# Antibody mutations against a bacterial S-adenosylmethionine tRNA ribosyltransferase

This site on S-adenosylmethionine tRNA ribosyltransferase posed a mixed chemical problem. Leucines and alanines on its helices lay beside arginines, an aspartate and loop backbone, so an antibody Fv had to cover greasy surface while leaving polar groups satisfied. All structures here, and every reported gain, loss or neutral effect, were computational estimates rather than measurements.

Target sequence, possibly a single domain: MDREDAARRMTLTLLAARAPDATICPSEVARALSPDHWRDEMLRVHAATDLLAEQGAVQLSWKGTPMPVRSGPYRIALSRP

Starting Fv: VH: QVQLVQSGAEVKKPGSSVKVSCKASGGTFSGSLVSWVRQAPGQGLEWMGWIISDVGKTNYAQKFQGRVIITADESSNTAYMELNSLKSEDTAVYYCAKIDLYTIFVPSVPPTEDGNIWGQGTMVTVSS VL: DIVLTQTPLSLPVSLGDQASISCRSSQSVAQINGQPLLHWYLQKPGQSPKLLIYKVSNRASGVPDRFSGSGSGTDFTLKISRVEAEDLGVYFCSQTDRSLRLTFGAGTKLELK

Here is the predicted structure of the unmutated complex.
Amino acid sequence: MDREDAARRMTLTLLAARAPDATICPSEVARALSPDHWRDEMLRVHAATDLLAEQGAVQLSWKGTPMPVRSGPYRIALSRP
Amino acid sequence: QVQLVQSGAEVKKPGSSVKVSCKASGGTFSGSLVSWVRQAPGQGLEWMGWIISDVGKTNYAQKFQGRVIITADESSNTAYMELNSLKSEDTAVYYCAKIDLYTIFVPSVPPTEDGNIWGQGTMVTVSS
Amino acid sequence: DIVLTQTPLSLPVSLGDQASISCRSSQSVAQINGQPLLHWYLQKPGQSPKLLIYKVSNRASGVPDRFSGSGSGTDFTLKISRVEAEDLGVYFCSQTDRSLRLTFGAGTKLELK
């Protein structure tokens, strides 16, 4: 499994483990991938998030406001119905 | 190809417990639900619960809450389902299934052959 | 919990017949991005269930195009355009809610007349 696929799968795994409308931050994904070196994973996590959003699997927000295109800080949620 | 291989048939007395194993061969459970489903003789499918082995999160059907324990050992690629306080109505074939989370959540991606696979089933007979 | 009601419970056919199986849910099936999480499994005699159709109308790998699924909301249908001997068995509809909890219909046995 390549590193980008691992980041996408971990994102979905963390979301699946939470309540259906819960959000996670990208650093939670990075820390799950590499606890001791999580900052090194952040670019891959951002790329994975962008792809999942493009595929319609997740939606991004910040402070409750939808963010259709990633720009600045964000939280990740499973796509709405 | 990923295969799920389950432990062998068991005969149990009422009041005892059973623990069925489900080993992934040729792959892992990572990024998947490991779901447990049973089928009483001549009956339909009944979901018992699942585990997300990556994080150890479980979800149990209300009917089995308090009697079922689902666990996973990532080092051996094996998931387990333990059912306690067995009754004769627990006589069934118990299946594990690997269900890929990517397939559930991503609308436009077709499943791979490994995205939804089932073990061969384990017959558990509960009789006095 | 959501209840899935399949009709008919037994469907006798001759080879070459069209077949249609209904799955009705007690409430709207959960969606992700507009796609209902409603699936169909086939369990052939003596075998484990196998995924046939996922998310209403998508055929799983290796499933022939004589199988099609349709529906929305609470009413879903599986159709087989020309039944072959290898299609005999029990068909289950299944749903996954947004918490990823599963339920199954009672099954429809497709069998020869």
């Amino acid at each position: 499994m390549d590193r980008e696929d691992a980041a996408r799968r971990m994102t979905l795994t963390l979301l699946a483990a939470r309540a259906p409308d819960a959000t996670i931050c990208p650093s939670e994904v990075a820390r799950a991938l590499s606890p001791d070196h999580w900052r090194d994973e952040m670019l891959r996590v951002h790329a994975a998030t962008d792809l999942l959003a493009e595929q319609g699997a997740v939606q991004l927000s910040w402070k409750g406001t939808p963010m259709p295109v990633r720009s600045g800080p964000y939280r990740i949620a499973l796509s709405r119905p | 190809q990923v295969q799920l291989v389950q432990s062998g048939a068991e005969v149990k007395k009422p009041g005892s417990s059973v623990k069925v194993s489900c080993k992934a061969s040729g792959g892992t459970f990572s990024g998947s639900l490991v779901s447990w489903v049973r089928q009483a003789p001549g009956q339909g499918l009944e979901w018992m619960g699942w585990i997300i082995s990556d994080v150890g999160k479980t979800n149990y059907a209300q009917k089995f809450q308090g009697r079922v324990i689902i666990t996973a050992d990532e080092s051996s690629n094996t998931a387990y389902m333990e059912l306690n306080s067995l009754k004769s109505e627990d006589t069934a074939v118990y299946y594990c299934a690997k269900i890929d989370l990517y397939t559930i959540f991503v609308p436009s991606v077709p499943p791979t052959e490994d995205g939804n696979i089932w073990g061969q089933g384990t017959m558990v007979t509960v009789s006095s | 919990d959501i209840v899935l009601t399949q009709t008919p419970l037994s469907l006798p056919v001759s080879l070459g017949d069209q077949a249609s199986i209904s799955c009705r849910s007690s409430q709207s099936v959960a969606q992700i991005n507009g796609q209902p999480l409603l699936h169909w499994y086939l369990q052939k005699p003596g075998q484990s269930p196998k995924l046939l159709i996922y998310k209403v109308s998508n055929r799983a790998s290796g499933v022939p195009d004589r199988f099609s699924g349709s529906g929305s909301g609470t009413d879903f249908t599986l159709k087989i355009s020309r039944v072959e001997a290898e299609d005999l068995g029990v068909y289950f509809c299944s749903q996954t809610d947004r918490s990823l909890r599963l339920t199954f219909g009672a099954g429809t046995k497709l069998e020869l007349k």

Numbering is sequential along each chain, not an antibody scheme. Each candidate was built on, and compared with, the best design so far.

Candidate 1. With heavy-chain p.Val106Met and light-chain p.Ile32Phe, p.Gly34Ile and p.Leu100Arg, predicted binding strength was lower. The new methionine reached target Leu12 and Leu52, and the phenylalanine met Ala57, Leu78 and Ser79. However, hydrogen bonds from heavy-chain Tyr102 to target Gln55 and light-chain Asn33 to target Arg80 disappeared, perhaps outweighing the added packing.

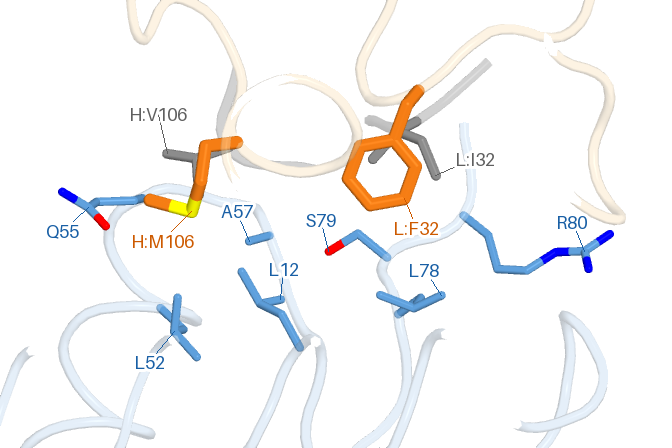
Heavy-chain p.Val106Met and light-chain p.Ile32Phe near target Leu12, Leu52 and Leu78, with old side chains gray, new ones orange and target residues blue. The close-ups each come from a single predicted structure, whose polar contacts are dashed; the text goes by what most predictions agree on, which may be fewer bonds.

Candidate 2. Heavy-chain p.Val55Ile and p.Leu101Val reduced modelled affinity. In CDR-H3, Leu101 had rested against target Leu12, Thr13 and Ala16, whereas valine retained only Leu12, suggesting it was too short to cover the helix. Heavy-chain position 55 stayed peripheral.

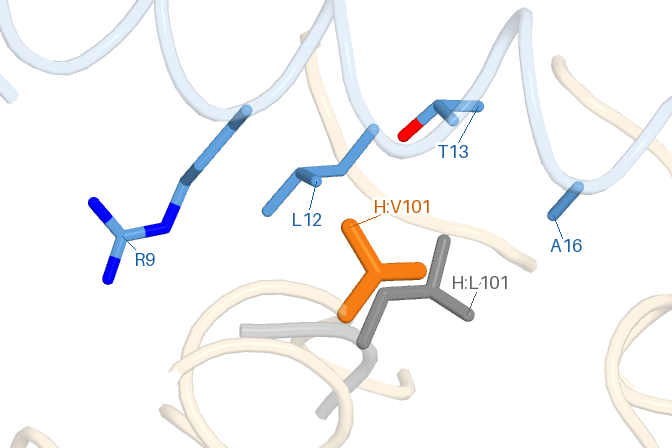
Heavy-chain p.Leu101Val near target Leu12, Thr13 and Ala16.

Candidate 3. The variant with heavy-chain p.Gly31Glu, p.Asp100Arg, p.Leu101Asn and p.Phe105Asp was predicted to bind far worse. It could not be placed reliably. Arginine replaced the salt-bridge partner of target Arg9, and polar groups replaced the side chains covering target Leu12 and Ala16; either could have been costly.

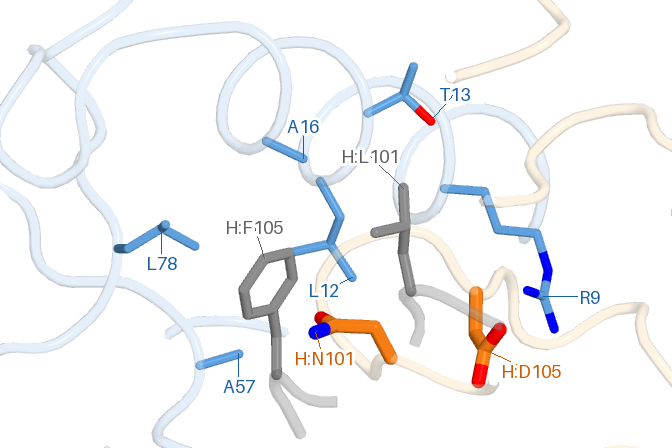
Heavy-chain p.Phe105Asp and p.Leu101Asn laid onto the earlier pose, near target Leu12, Ala16 and Leu78.

Candidate 4. For heavy-chain p.Asp54Val with p.Phe105Asp, computed binding strength was far lower. No dependable pose emerged. Asp54 had touched target Thr13, and Phe105 had covered target Leu12, Ala16 and Leu78. Burying a carboxylate against that nonpolar patch was a plausible cause, though untested alone.

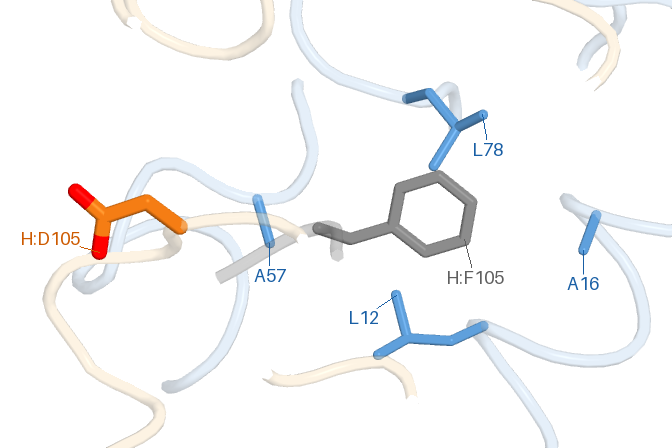
Heavy-chain p.Phe105Asp laid onto the earlier pose, near target Leu12, Ala16 and Leu78.

Candidate 5. Heavy-chain p.Gly31Phe and p.Phe105Tyr with light-chain p.Ala30Val and p.Gln31Pro enhanced predicted affinity. Where glycine had offered little, the CDR-H1 phenylalanine covered target Met1, Ala6, Arg9 and Met10, while the tyrosine preserved the old ring's contacts. Light-chain Val30 took over target Pro81 from its neighbor, and light-chain Arg98 gained a salt bridge to target Asp21. Broader nonpolar coverage probably helped, and all four mutations were carried forward.

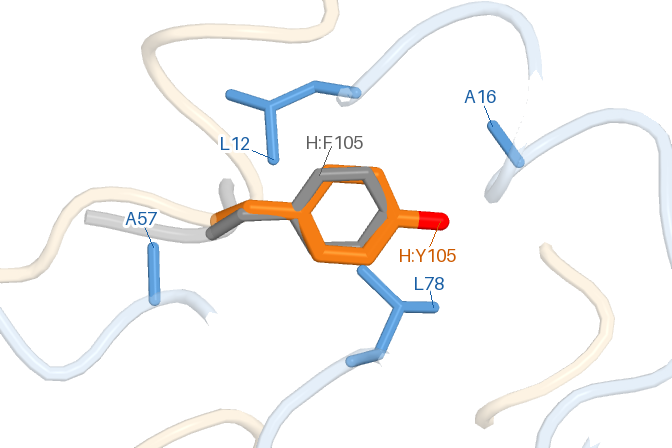
Heavy-chain p.Phe105Tyr near target Leu12, Ala16 and Leu78.

Candidate 6. The variant with heavy-chain p.Asp100Tyr, p.Leu101Trp and p.Val106Ile and light-chain p.Asn33Arg bound far worse in the model. The pose shifted, the tryptophan lost leucine's hold on target Thr13 and Ala16, and the salt bridge to target Asp21 vanished. The new arginine only grazed the loop around target Arg80. The added bulk may not have fitted.

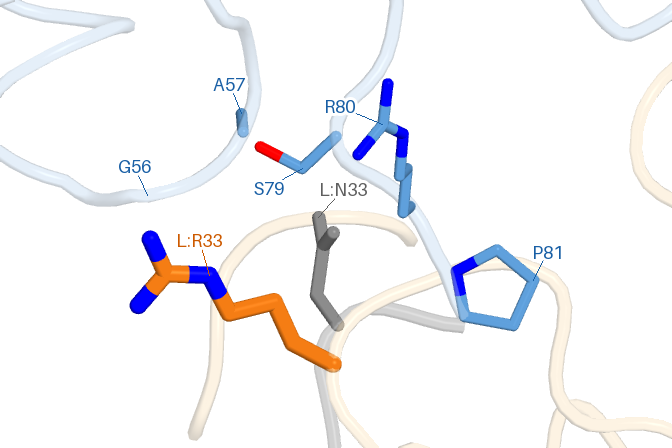
Light-chain p.Asn33Arg near target Gly56, Ala57 and Arg80.

Candidate 7. With heavy-chain p.Tyr102Phe and p.Tyr105Asn, predicted binding strength was lower. Lacking a hydroxyl, Phe102 lost the hydrogen bond to target Gln55, while the smaller, polar Asn105 no longer reached target Ala16. Either loss could have contributed.

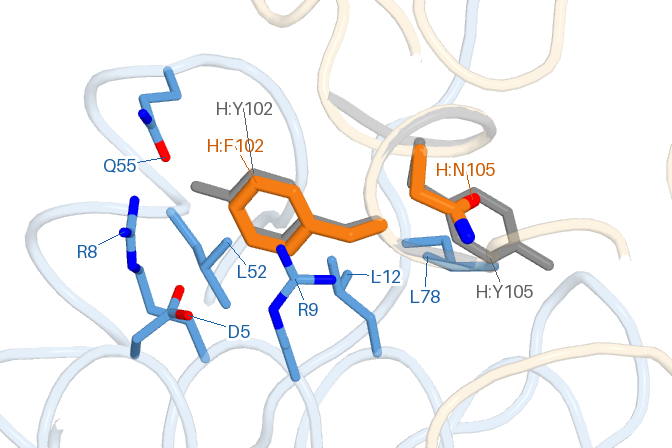
Heavy-chain p.Tyr102Phe and p.Tyr105Asn near target Leu12, Gln55 and Leu78.

Candidate 8. Heavy-chain p.Phe31Ile and p.Tyr102Trp with light-chain p.Arg98His and p.Leu100Gly greatly reduced computed affinity. The complex had no reliable structure. Both heavy-chain rings against target Arg9 had been replaced, as had the partner of target Asp21, so the cause remained unresolved.

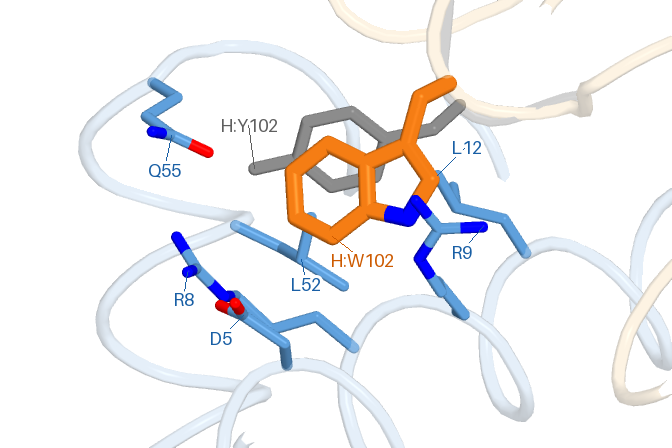
Heavy-chain p.Tyr102Trp near target Arg9, Leu12 and Gln55.

Candidate 9. The variant with heavy-chain p.Tyr102Leu and p.Pro107Gln was predicted to bind better. Leu102 lay against target Arg8 and Arg9, presumably along their aliphatic stems, giving up target Leu12 and the hydrogen bond to Gln55. Gln107 made no lasting contact. Light-chain Asn33 and Arg98 gained hydrogen bonds to the backbone of target Gln55 and Pro20, respectively, hinting at an indirect benefit. Both mutations were kept.

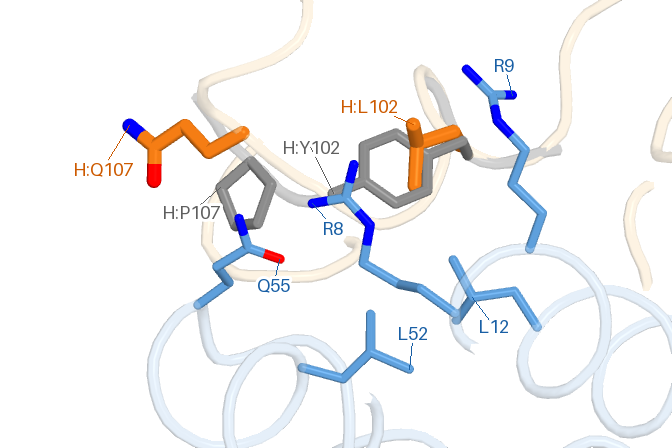
Heavy-chain p.Tyr102Leu and p.Pro107Gln near target Arg8, Arg9 and Gln55.

Candidate 10. With heavy-chain p.Leu33Ala and p.Thr103Ser and light-chain p.Leu38Phe and p.Ser99Tyr, predicted binding strength stayed about level. The first three positions did not engage the target. The tyrosine settled against target Pro20, but light-chain Arg98 lost its hydrogen bond there, possibly an even trade. None was kept.

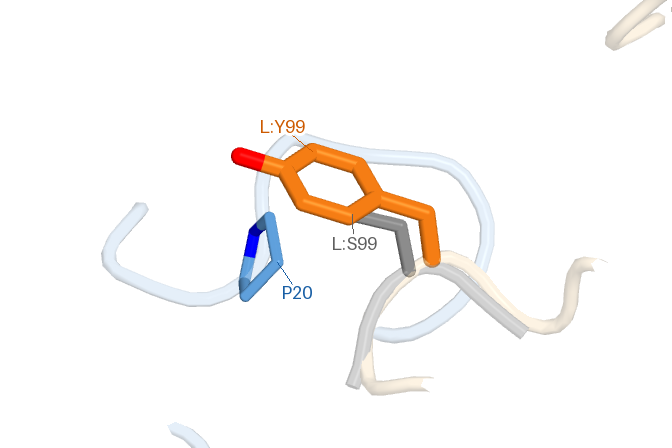
Light-chain p.Ser99Tyr near target Pro20.

Candidate 11. Light-chain p.Val30Gln and p.Asn33Ser were roughly neutral for modelled affinity. The glutamine let go of target Pro81, and the serine lost the hydrogen bond to target Gln55, suggesting these CDR-L1 contacts contributed little. Neither was kept.

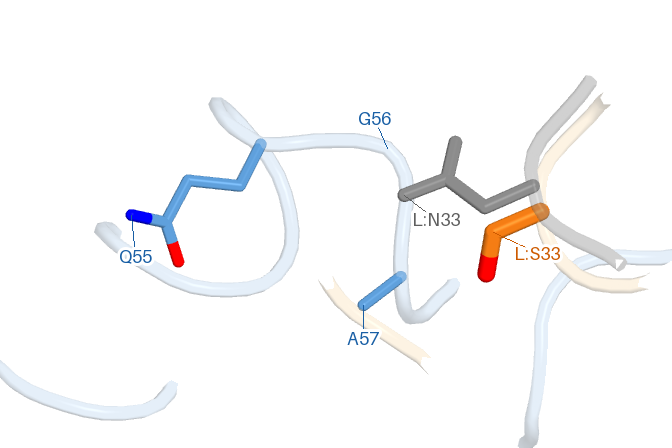
Light-chain p.Asn33Ser near target Gln55, Gly56 and Ala57.

Candidate 12. The variant with heavy-chain p.Phe31Leu and light-chain p.Arg98Tyr was expected to bind far worse. Leucine retained phenylalanine's partners. In CDR-L3, however, tyrosine lost the salt bridge to target Asp21 and the hydrogen bond to Pro20. Losing the arginine was the likelier cause, although it was not isolated.

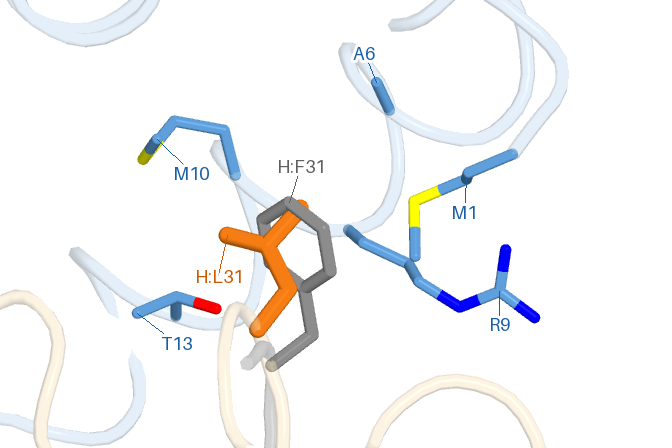
Heavy-chain p.Phe31Leu near target Met1, Arg9 and Met10.

Candidate 13. With heavy-chain p.Leu101Arg, p.Tyr105Leu and p.Ser108Arg and light-chain p.Arg98Gln, computed binding strength was far lower. No trustworthy pose was found. The mutations put a charge where leucine had met target Ala16, removed the ring over target Leu78 and neutralized the partner of target Asp21, all plausible liabilities.

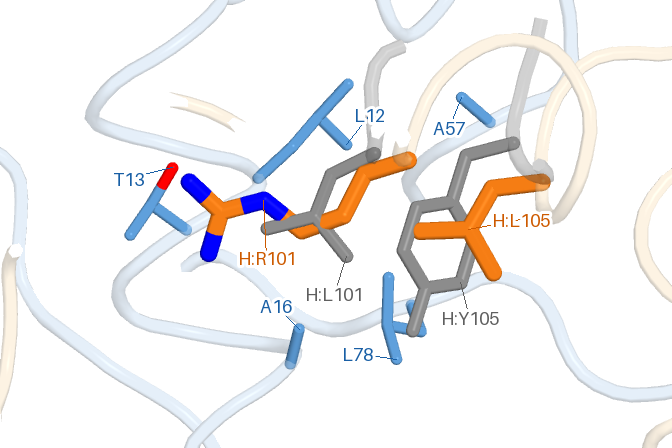
Heavy-chain p.Tyr105Leu and p.Leu101Arg laid onto the earlier pose, near target Leu12, Ala16 and Leu78.

Candidate 14. Heavy-chain p.Phe31Leu, p.Leu101Tyr and p.Leu102Ile with light-chain p.Asn33Asp sharply reduced predicted affinity. The binding mode was uncertain. A ring replacing the leucine against target Thr13 and Ala16 may have crowded the helix, but no new contacts were available to confirm this.

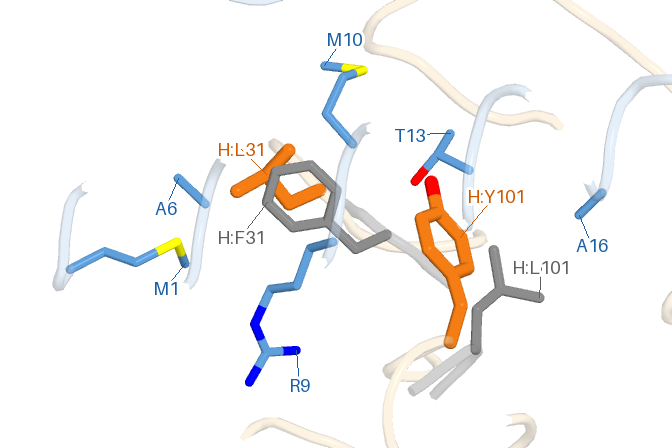
Heavy-chain p.Phe31Leu and p.Leu101Tyr near target Met10, Thr13 and Ala16.

Candidate 15. The variant with heavy-chain p.Leu102Val, p.Tyr105Trp and p.Val106Ser and light-chain p.Ser99Asp was predicted to bind far worse. Tryptophan kept tyrosine's partners, but the valine lost target Arg8 and the serine only brushed target Gln55. Light-chain Arg98 lost its hydrogen bond to target Pro20 and approached target Arg80, where like charges may have repelled.

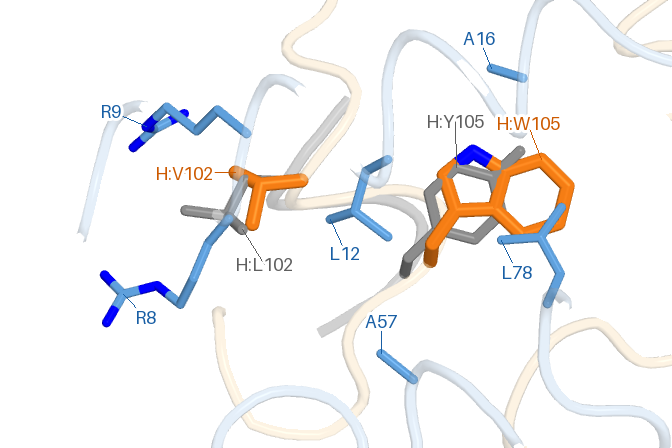
Heavy-chain p.Tyr105Trp and p.Leu102Val near target Arg8, Leu12 and Leu78.

Candidate 16. For heavy-chain p.Asp100Tyr with p.Tyr105Trp, modelled binding strength was far lower. Tyr100 could not sustain the salt bridge to target Arg9. Trp105 additionally reached target Ala57, yet light-chain Arg98 again lost its bond to target Pro20. The missing charge, the larger ring or both could have been responsible.

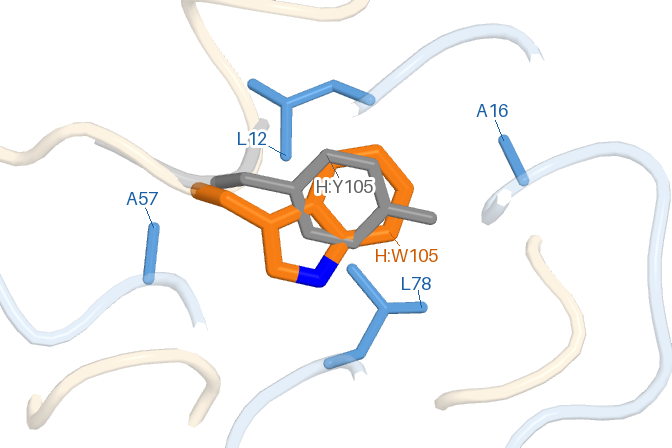
Heavy-chain p.Tyr105Trp near target Leu12, Ala57 and Leu78.

Candidate 17. Heavy-chain p.Phe31Pro with light-chain p.Val30Tyr, p.Pro31Tyr and p.Leu100Phe greatly reduced predicted affinity. The proline lost target Met1, and light-chain Tyr30 lost target Pro81. The new phenylalanine met target Ala16 and Leu78, but heavy-chain Leu101 and Tyr105 both left Ala16, perhaps displaced by it.

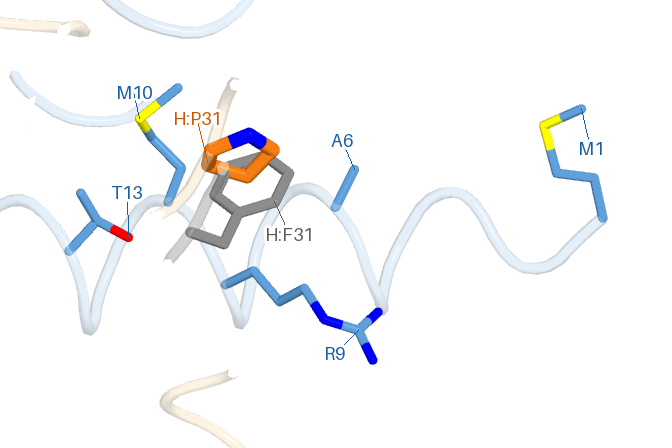
Heavy-chain p.Phe31Pro near target Met1, Arg9 and Met10.

Candidate 18. The variant with heavy-chain p.Phe31Gln and light-chain p.Leu100Ile bound far worse in the prediction. Glutamine kept target Arg9 but lost Met1 and Met10, while isoleucine, like leucine, only skimmed target Ala16. Heavy-chain Leu101 also left Ala16. A polar amide probably suited the methionines poorly.

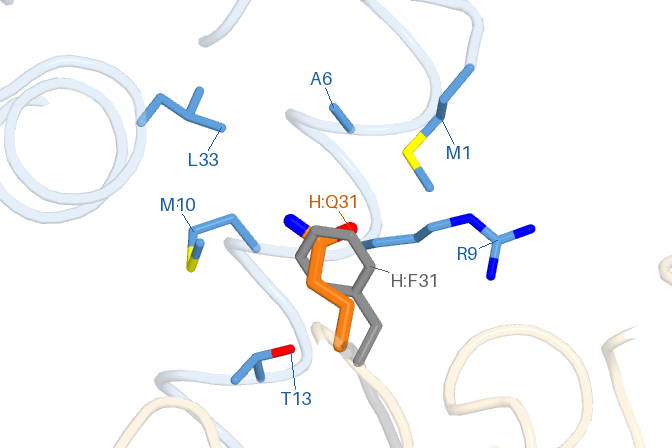
Heavy-chain p.Phe31Gln near target Met1, Arg9 and Met10.

Candidate 9 was the best overall, with a confidently modelled interface and predicted binding far stronger than at the start. It carried heavy-chain p.Gly31Phe, p.Tyr102Leu, p.Phe105Tyr and p.Pro107Gln, and light-chain p.Ala30Val and p.Gln31Pro.

Final Fv: VH: QVQLVQSGAEVKKPGSSVKVSCKASGGTFSFSLVSWVRQAPGQGLEWMGWIISDVGKTNYAQKFQGRVIITADESSNTAYMELNSLKSEDTAVYYCAKIDLLTIYVQSVPPTEDGNIWGQGTMVTVSS VL: DIVLTQTPLSLPVSLGDQASISCRSSQSVVPINGQPLLHWYLQKPGQSPKLLIYKVSNRASGVPDRFSGSGSGTDFTLKISRVEAEDLGVYFCSQTDRSLRLTFGAGTKLELK

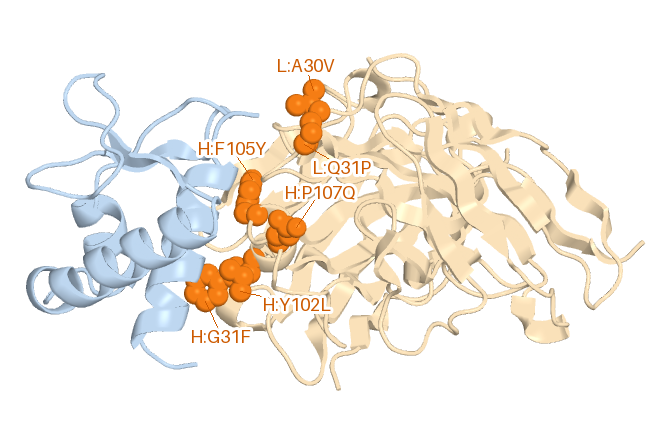
The whole final complex, with the target pale blue, the binder pale orange and side chains differing from the start as orange spheres.

Although no mutation was tested alone, the predictions favored nonpolar coverage flanked by matched charges. On the heavy chain, that meant phenylalanine at 31 over target Met1 and Met10, leucine at 101 against Thr13 and Ala16, leucine at 102 along Arg8 and Arg9, and tyrosine or phenylalanine at 105 over Leu12, Ala16 and Leu78. The favored charges were heavy-chain Asp100 opposite target Arg9 and light-chain Arg98 opposite target Asp21, the latter also bonding to the backbone of Pro20 and Ser79. Light-chain positions 30 and 33 tolerated glutamine and serine. The predictions disfavored removing either charge, replacing heavy-chain Leu101, putting aspartate, asparagine or tryptophan at heavy-chain 105, and using smaller or polar side chains in place of heavy-chain Phe31.